Interviewer: The target is odorant-binding protein 44 from Bradysia: MKNYISLILMFVLVANGDQEKWSVRTTRDGLYSYNNCVNKLNIPADDVLKIEKISDPLNRQILECVYNDLGFYTEGIGFRVDRIVQQFGGGPVMENVVTMCIPIGSSDPVADQIIVVEECFRMEKVGGYQE

The starting minibinder is: MDFFEFLKSNPKAQKLLKKIEEKADEEFEINLQKFLNFLGFFYGWFPNDEEIEEFLEEELEKAEQ

Structure prediction before any mutation:
Amino acid sequence: MKNYISLILMFVLVANGDQEKWSVRTTRDGLYSYNNCVNKLNIPADDVLKIEKISDPLNRQILECVYNDLGFYTEGIGFRVDRIVQQFGGGPVMENVVTMCIPIGSSDPVADQIIVVEECFRMEKVGGYQE
Amino acid sequence: MDFFEFLKSNPKAQKLLKKIEEKADEEFEINLQKFLNFLGFFYGWFPNDEEIEEFLEEELEKAEQ
């Protein structure tokens, strides 16, 4: 008879062995991540100051870096819907809206997918975009 | 509400930013502008007005040094 305890433990260890400790991000977490990403990408301050649209090419690179750094996107997994939902306060309504905005199965570059997500969040009035 | 609408509706934040601009040198102003760009794009994620006000107060203290 197979040892179900061993199989369950092995599955749990694989699923949780690299379990990342993650918690809701503060405004300061976001600010530091943004500044660190600008520096890491070697983007000159003058170029940052010229960014006018969320979709600008430089801003797309910064957003991808920030999403990775804050844990909202993870290479190999994709958008961390559970984390994004928690960031916006949780609940089944928020889960439905966030899930609807995520471009599941897209083959587009991650930075471009992030712009789609951001524009959807604005259109759906997610989080602080509410009136 | 986006970040710029927040600024219009928050006289304390406007006053703090004006004081910072009056006190800051060029390098400090550039770093503050990066922060404002972040808020313009990410306000919906982090709409904690009190944290934003506290951050601005801290930046003003740095500028006054």
């Amino acid at each position: 008879m197979k040892n179900y305890i061993s199989l369950i433990l092995m599955f749990v260890l694989v699923a949780n062995g690299d379990q990342e400790k993650w918690s809701v991000r503060t405004t300061r977490d976001g600010l530091y991540s943004y500044n660190n990403c600008v520096n890491k990408l070697n983007i000159p301050a003058d170029d940052v100051l010229k960014i006018e649209k969320i979709s600008d090419p430089l801003n797309r690179q910064i957003l991808e870096c920030v999403y990775n750094d804050l844990g909202f996107y993870t290479e190999g997994i994709g958008f961390r819907v559970d984390r994004i939902v928690q960031q916006f306060g949780g609940g089944p309504v928020m889960e439905n809206v966030v899930t609807m905005c995520i471009p599941i199965g897209s083959s587009d570059p991650v930075a471009d997918q992030i712009i789609v997500v951001e524009e959807c969040f604005r259109m759906e009035k997610v989080g602080g975009y509410q009136e | 509400m986006d970040f710029f609408e927040f600024l219009k509706s928050n006289p304390k934040a406007q006053k703090l930013l004006k004081k910072i601009e009056e006190k800051a040198d060029e390098e400090f102003e550039i770093n503050l502008q990066k922060f404002l760009n972040f808020l313009g794009f990410f306000y919906g994620w982090f709409p904690n007005d009190e944290e934003i006000e506290e951050f601005l107060e801290e930046e003003l203290e740095k500028a006054e040094q």

Designer: Every structure and binding change here is computed, not measured.

Interviewer: The first step is F35D. The binder's Phe35 rests against target Leu31. How is binding affected?

Designer: Predicted binding improves, making this the parent, the design later steps build on. Asp35 still reaches Leu31 and adds a hydrogen bond to target Asn35, which probably favours a polar side chain here.

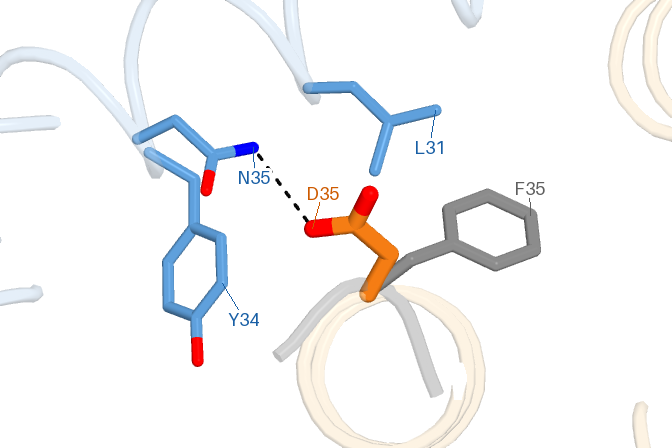
F35D near target Leu31 and Asn35, with the old side chain gray, the new orange and target residues blue. Only one of the repeated predictions is pictured each time, with dashes for its possible hydrogen bonds; the discussion ignores those that don't recur across predictions.

Interviewer: Next, D35Q and F55L. Both old residues touch target Leu31, and Asp35 bonds to target Asn35. What happens to complex formation?

Designer: It is predicted to be disfavoured, so the parent stays. Both replacements touch Leu31, but the Asn35 bond disappears, a plausible cost.

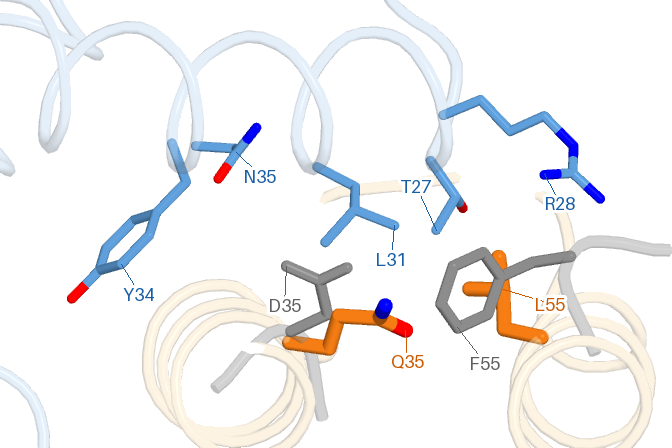
D35Q and F55L near target Leu31 and Asn35.

Interviewer: L39F enlarges a residue touching target Leu31. Which way does binding move?

Designer: Nowhere, in the prediction, so we keep the parent. Phe39 also reaches target Thr27, but the binder shifts and trades contacts elsewhere, perhaps cancelling any gain.

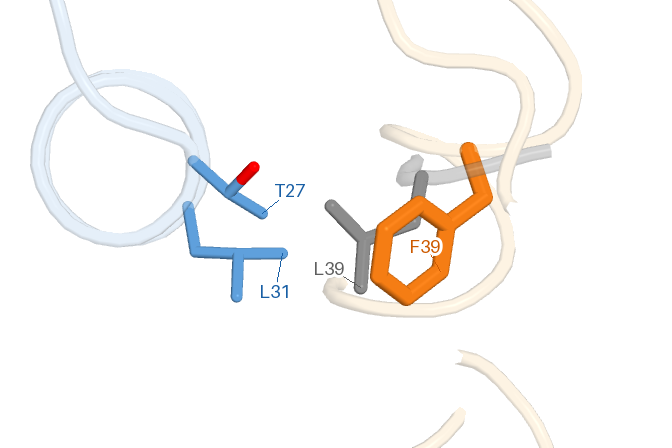
L39F near target Thr27 and Leu31.

Interviewer: D35I replaces the aspartate contacting target Leu31 and Asn35. Is that a better binder?

Designer: No, predicted worse, and discarded. Isoleucine only grazes Leu31, and its side chain cannot hydrogen-bond, supporting the value of the Asn35 bond.

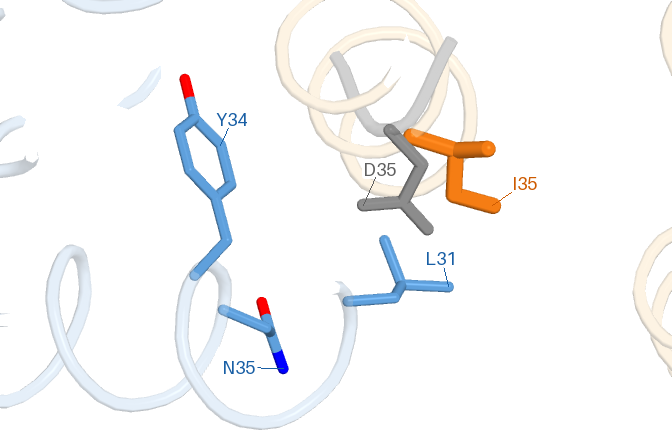
D35I near target Leu31 and Asn35.

Interviewer: Now K34N, F41I and F55Y. On the target, Lys34 contacts Tyr34, Asn35, Ala45 and Val48; Phe41 touches Ile51, and Phe55 touches Leu31. Does this retain, exceed or fall short of the parent's binding?

Designer: It is predicted to retain it, and the parent stands. Asn34 bonds to the target backbone at Ala45 and Leu49, Ile41 meets target Ile54, and Tyr55 keeps Leu31. Gains and losses may balance.

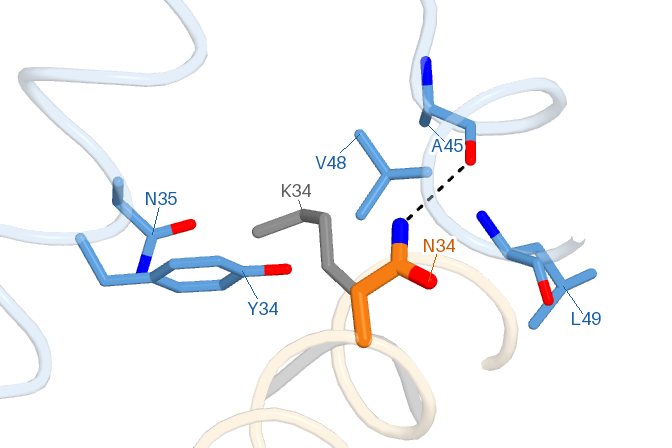
K34N near target Tyr34, Ala45, Val48 and Leu49.

Interviewer: What is the effect of F38L with E54R? Phe38 lies against target Gly30, Leu31 and Tyr34, while Glu54 has no steady partner.

Designer: Predicted binding suffers badly, and the pair is dropped. No reliable arrangement of the complex emerges. Losing the broad ring is the likelier cause, though the charge reversal could contribute.

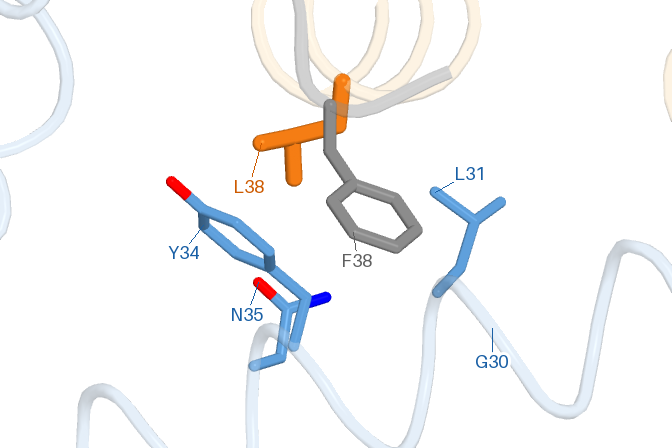
F38L near target Gly30, Leu31 and Tyr34.

Interviewer: K34W comes with L39F. Lys34 contacts target Tyr34, Asn35, Ala45 and Val48, and Leu39 touches Leu31. How does complex formation fare?

Designer: The model disfavours it, so neither is kept. Trp34 adds target Val38 and Phe39 adds Thr27, but binder Trp45 loses hydrogen bonds. Since L39F alone is about neutral, the bulky tryptophan at 34 is the suspect.

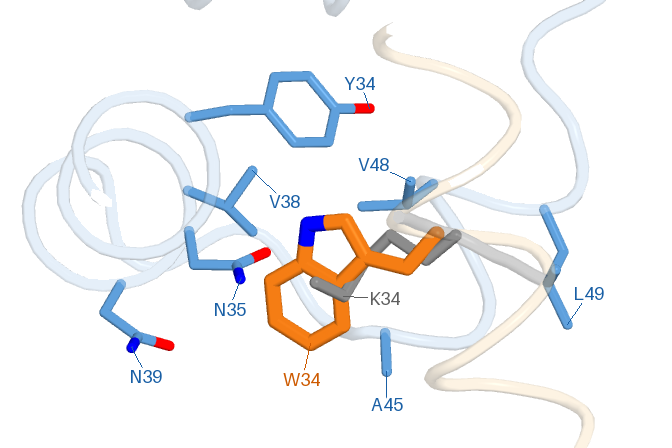
K34W near target Tyr34, Val38, Ala45 and Val48.

Interviewer: Consider D35F, G44P and W45I. Asp35 bonds to target Asn35, and Gly44 skims Phe88 and Gly128. Trp45 sits among target Tyr67, Phe72, Ile84, Phe88 and Phe121, bonding to Glu118. Where does binding go?

Designer: Sharply downward, by prediction, leaving the parent in place. The model cannot place the binder reliably. Isoleucine probably underfills the aromatic pocket, proline may distort the helix, and phenylalanine undoes the first gain.

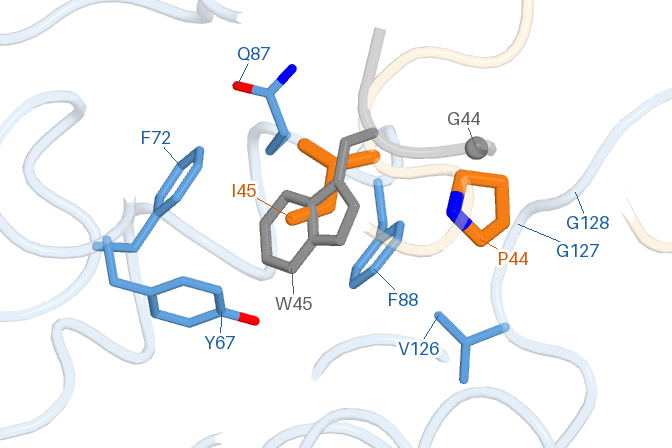
W45I and G44P near target Tyr67, Phe72, Phe88 and Gly128.

Interviewer: With N37F and E54M, Asn37 just brushes target Leu49 and Glu54 lacks a stable contact. Is this variant better?

Designer: No, predicted worse, and set aside. Phe37 reaches target Ile51 while binder Phe41 loses it, so the rings may compete. Met54 finds no partner.

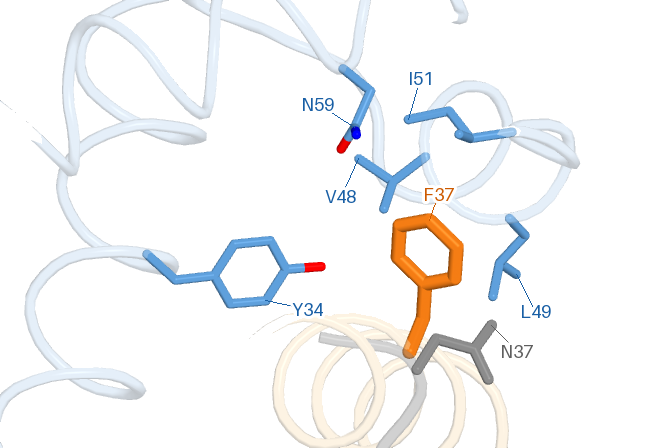
N37F near target Leu49 and Ile51.

Interviewer: Then N31L, D35Q and W45M. Asn31 grazes target Ala45, Asp35 bonds to target Asn35, and Trp45 fills the aromatic pocket. How does this compare with the parent?

Designer: Its predicted binding falls short, so the parent remains. Leu31 on the binder holds no steady contact, and Gln35 lacks the bond. Met45 keeps target Phe72, Phe88 and Phe121 but loses Tyr67, Ile84 and the Glu118 bond. Either position's losses could be responsible.

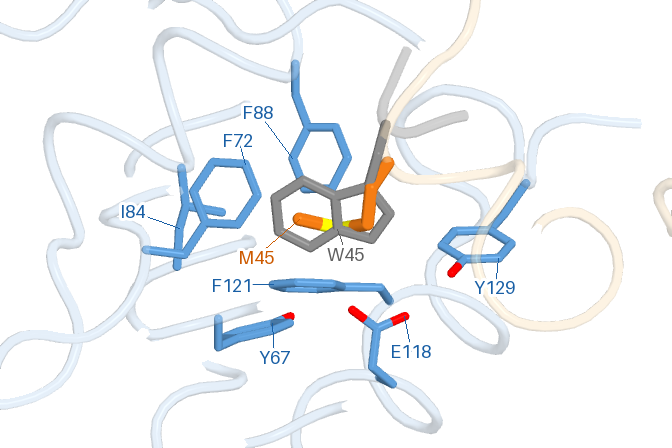
W45M near target Tyr67, Phe72, Phe88 and Glu118.

Interviewer: What do S9K and K34M do? Ser9 has no regular target contact; Lys34 meets target Tyr34, Asn35, Ala45 and Val48.

Designer: Binding is predicted to improve, and this becomes the parent. Met34 nestles against target Val38, Ala45, Val48 and Leu49, a nonpolar patch that plausibly suits a flexible, uncharged chain. Lys9 gains no partner, though its contribution cannot be separated.

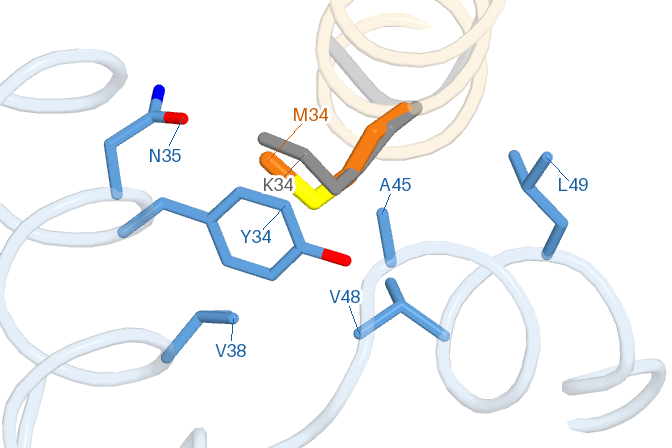
K34M near target Val38, Ala45, Val48 and Leu49.

Interviewer: Next are W45R, F46L and E51L. Trp45 occupies the pocket, Phe46 covers target Arg25, Thr26, Thr27 and Gly30, and Glu51 hydrogen-bonds to Thr27. What about complex formation?

Designer: It is predicted to be strongly disfavoured, and none is kept. The binder shifts, and Arg45 forms a salt bridge with target Glu118 but abandons most of the pocket. Neither leucine holds a contact. One charge pair apparently cannot replace so much.

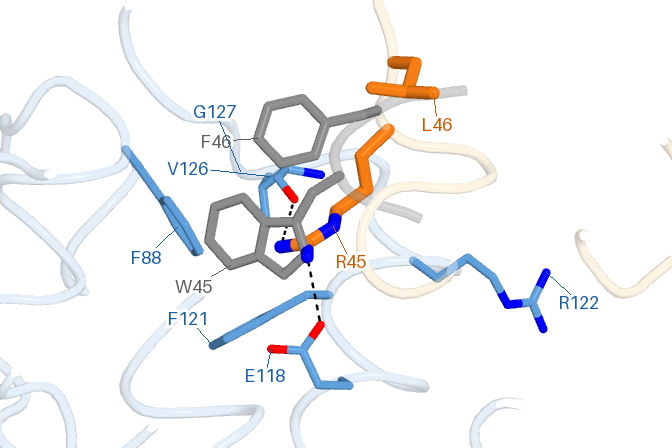
W45R and F46L near target Phe88, Glu118 and Phe121, with the old binder laid onto the new pose.

Interviewer: F42Y, F46L and E51D? Phe42 touches target Ile54 and Leu63, while Phe46 and Glu51 hold the stretch around Thr27. Which direction?

Designer: Steeply downward in the model, so the parent stays. Tyr42 keeps only Leu63, Leu46 only Thr27, and Asp51 loses the Thr27 bonds. The smaller side chains at 46 and 51 probably lack reach.

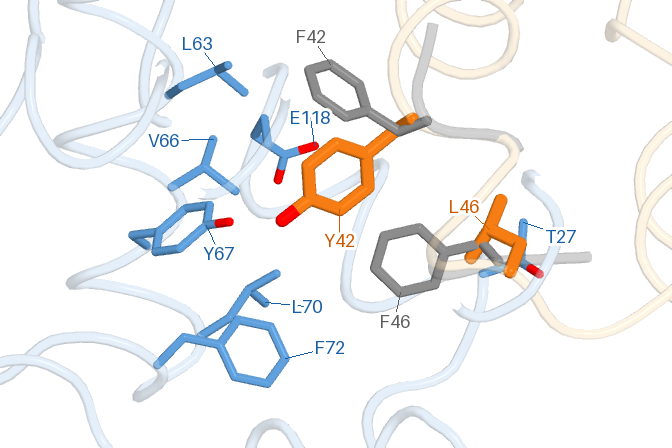
F42Y and F46L near target Thr27, Leu63 and Leu70.

Interviewer: Take M34Q, F42W and W45H. Met34 covers the nonpolar patch, Phe42 touches target Ile54 and Leu63, and Trp45 fills the pocket. A better binder?

Designer: No, predicted far worse, and rejected. The binder moves: Gln34 leaves most of the patch, Trp42 meets target Arg25, Phe72 and Gln87, and His45 retains only Phe88. Poorer pocket filling is a likely contributor.

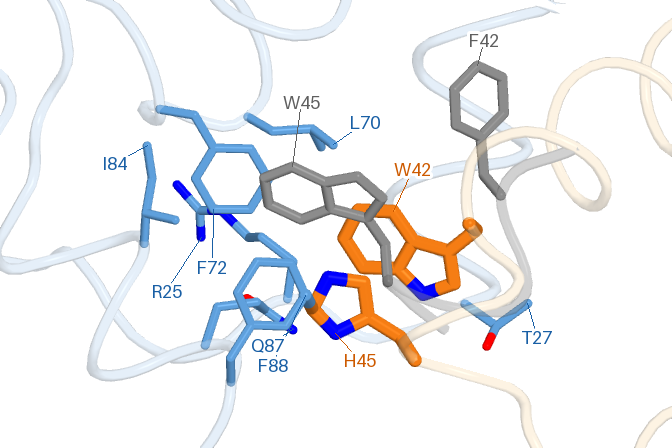
W45H and F42W near target Arg25, Phe72, Gln87 and Phe88.

Interviewer: Now Q33K, F41Q and G44Q. Gln33 touches target Leu49, Phe41 lies along Ile51, Glu52 and Lys53, and Gly44 bonds backbone to backbone with Gly128. How does that measure against the parent?

Designer: Predicted binding exceeds it, and all three carry forward. Lys33 keeps Leu49, Gln41 hydrogen-bonds to target Asn59, and Gln44 lies against Gly127. These sites may welcome polar reach, but no substitution earns the credit alone.

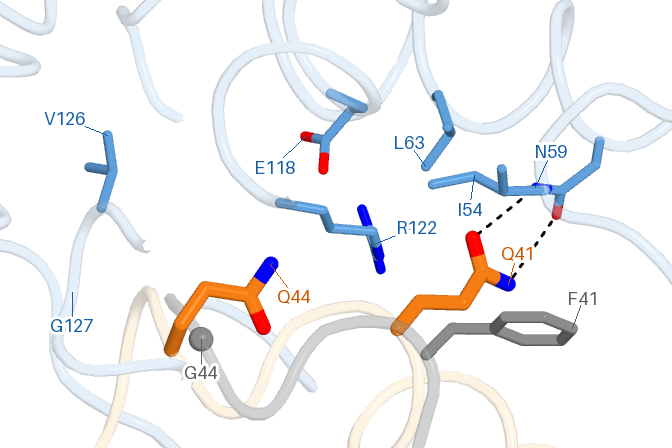
F41Q and G44Q near target Asn59, Arg122 and Gly127.

Interviewer: N10M and N31Q change residues without steady target contacts. What is the effect?

Designer: Predicted binding improves, giving a new parent. Gln31 bonds to target Asn35, probably thanks to its extra length. Met10 has no stable partner, but nearby binder Phe3 and Phe6 gain target Ile51 and Gln130, so either substitution may matter.

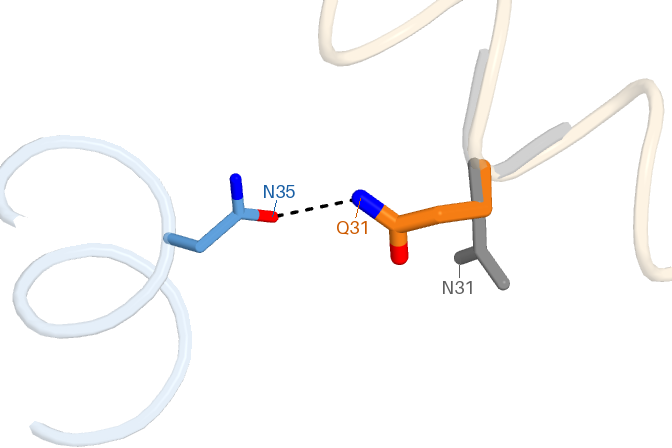
N31Q near target Asn35.

Interviewer: With Q31N and F55L, Gln31 bonds to target Asn35 and Phe55 touches target Leu31. How does complex formation respond?

Designer: It is predicted to be disfavoured, so the parent holds. Asn31 loses the bond, while Leu55 trades Leu31 for target Thr27 and Arg28. This fits a need for length at 31, although F55L may share the blame.

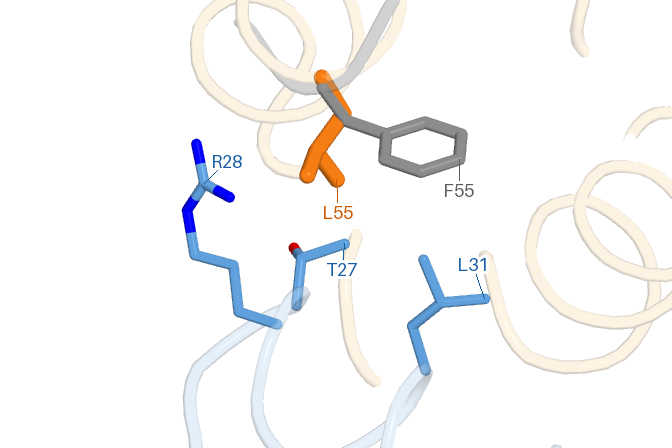
F55L near target Thr27, Arg28 and Leu31.

Interviewer: Which design is best overall?

Designer: The current parent, predicted to bind far better than the start, carries S9K, N10M, N31Q, Q33K, K34M, F35D, F41Q and G44Q: MDFFEFLKKMPKAQKLLKKIEEKADEEFEIQLKMDLNFLGQFYQWFPNDEEIEEFLEEELEKAEQ

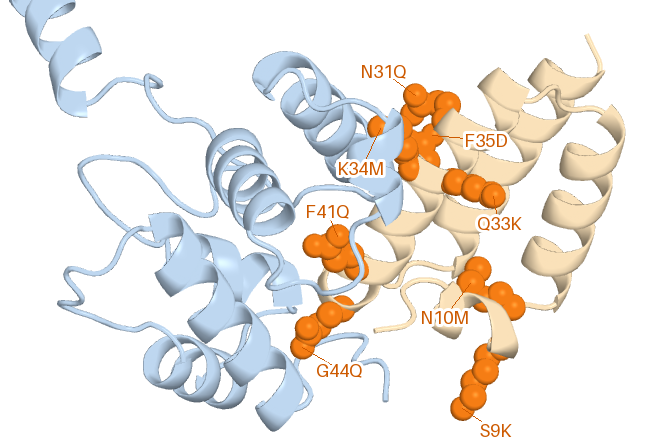
The final complex, target pale blue and binder pale orange, with changed side chains as orange spheres.

Interviewer: What does this target want from a binder?

Designer: The predictions favour an aromatic core: Trp45 in the pocket by target Phe72, Phe88 and Phe121, Phe38 against Leu31 and Tyr34, Phe42 against Leu63, and Phe46 by Thr27. Flexible Met34 suits the nonpolar patch around target Val48. Polar side chains need the right reach: Asp35 and Gln31 to target Asn35, Gln41 to Asn59, Gln44 to the backbone at Val126, and Glu51 to Thr27.

They argue against hydrophobic residues at 35 and added bulk at 34 or 37. Above all, avoid shrinking the aromatics at 38, 45 and 46: every such variant is predicted to bind worse, though each carries other substitutions too.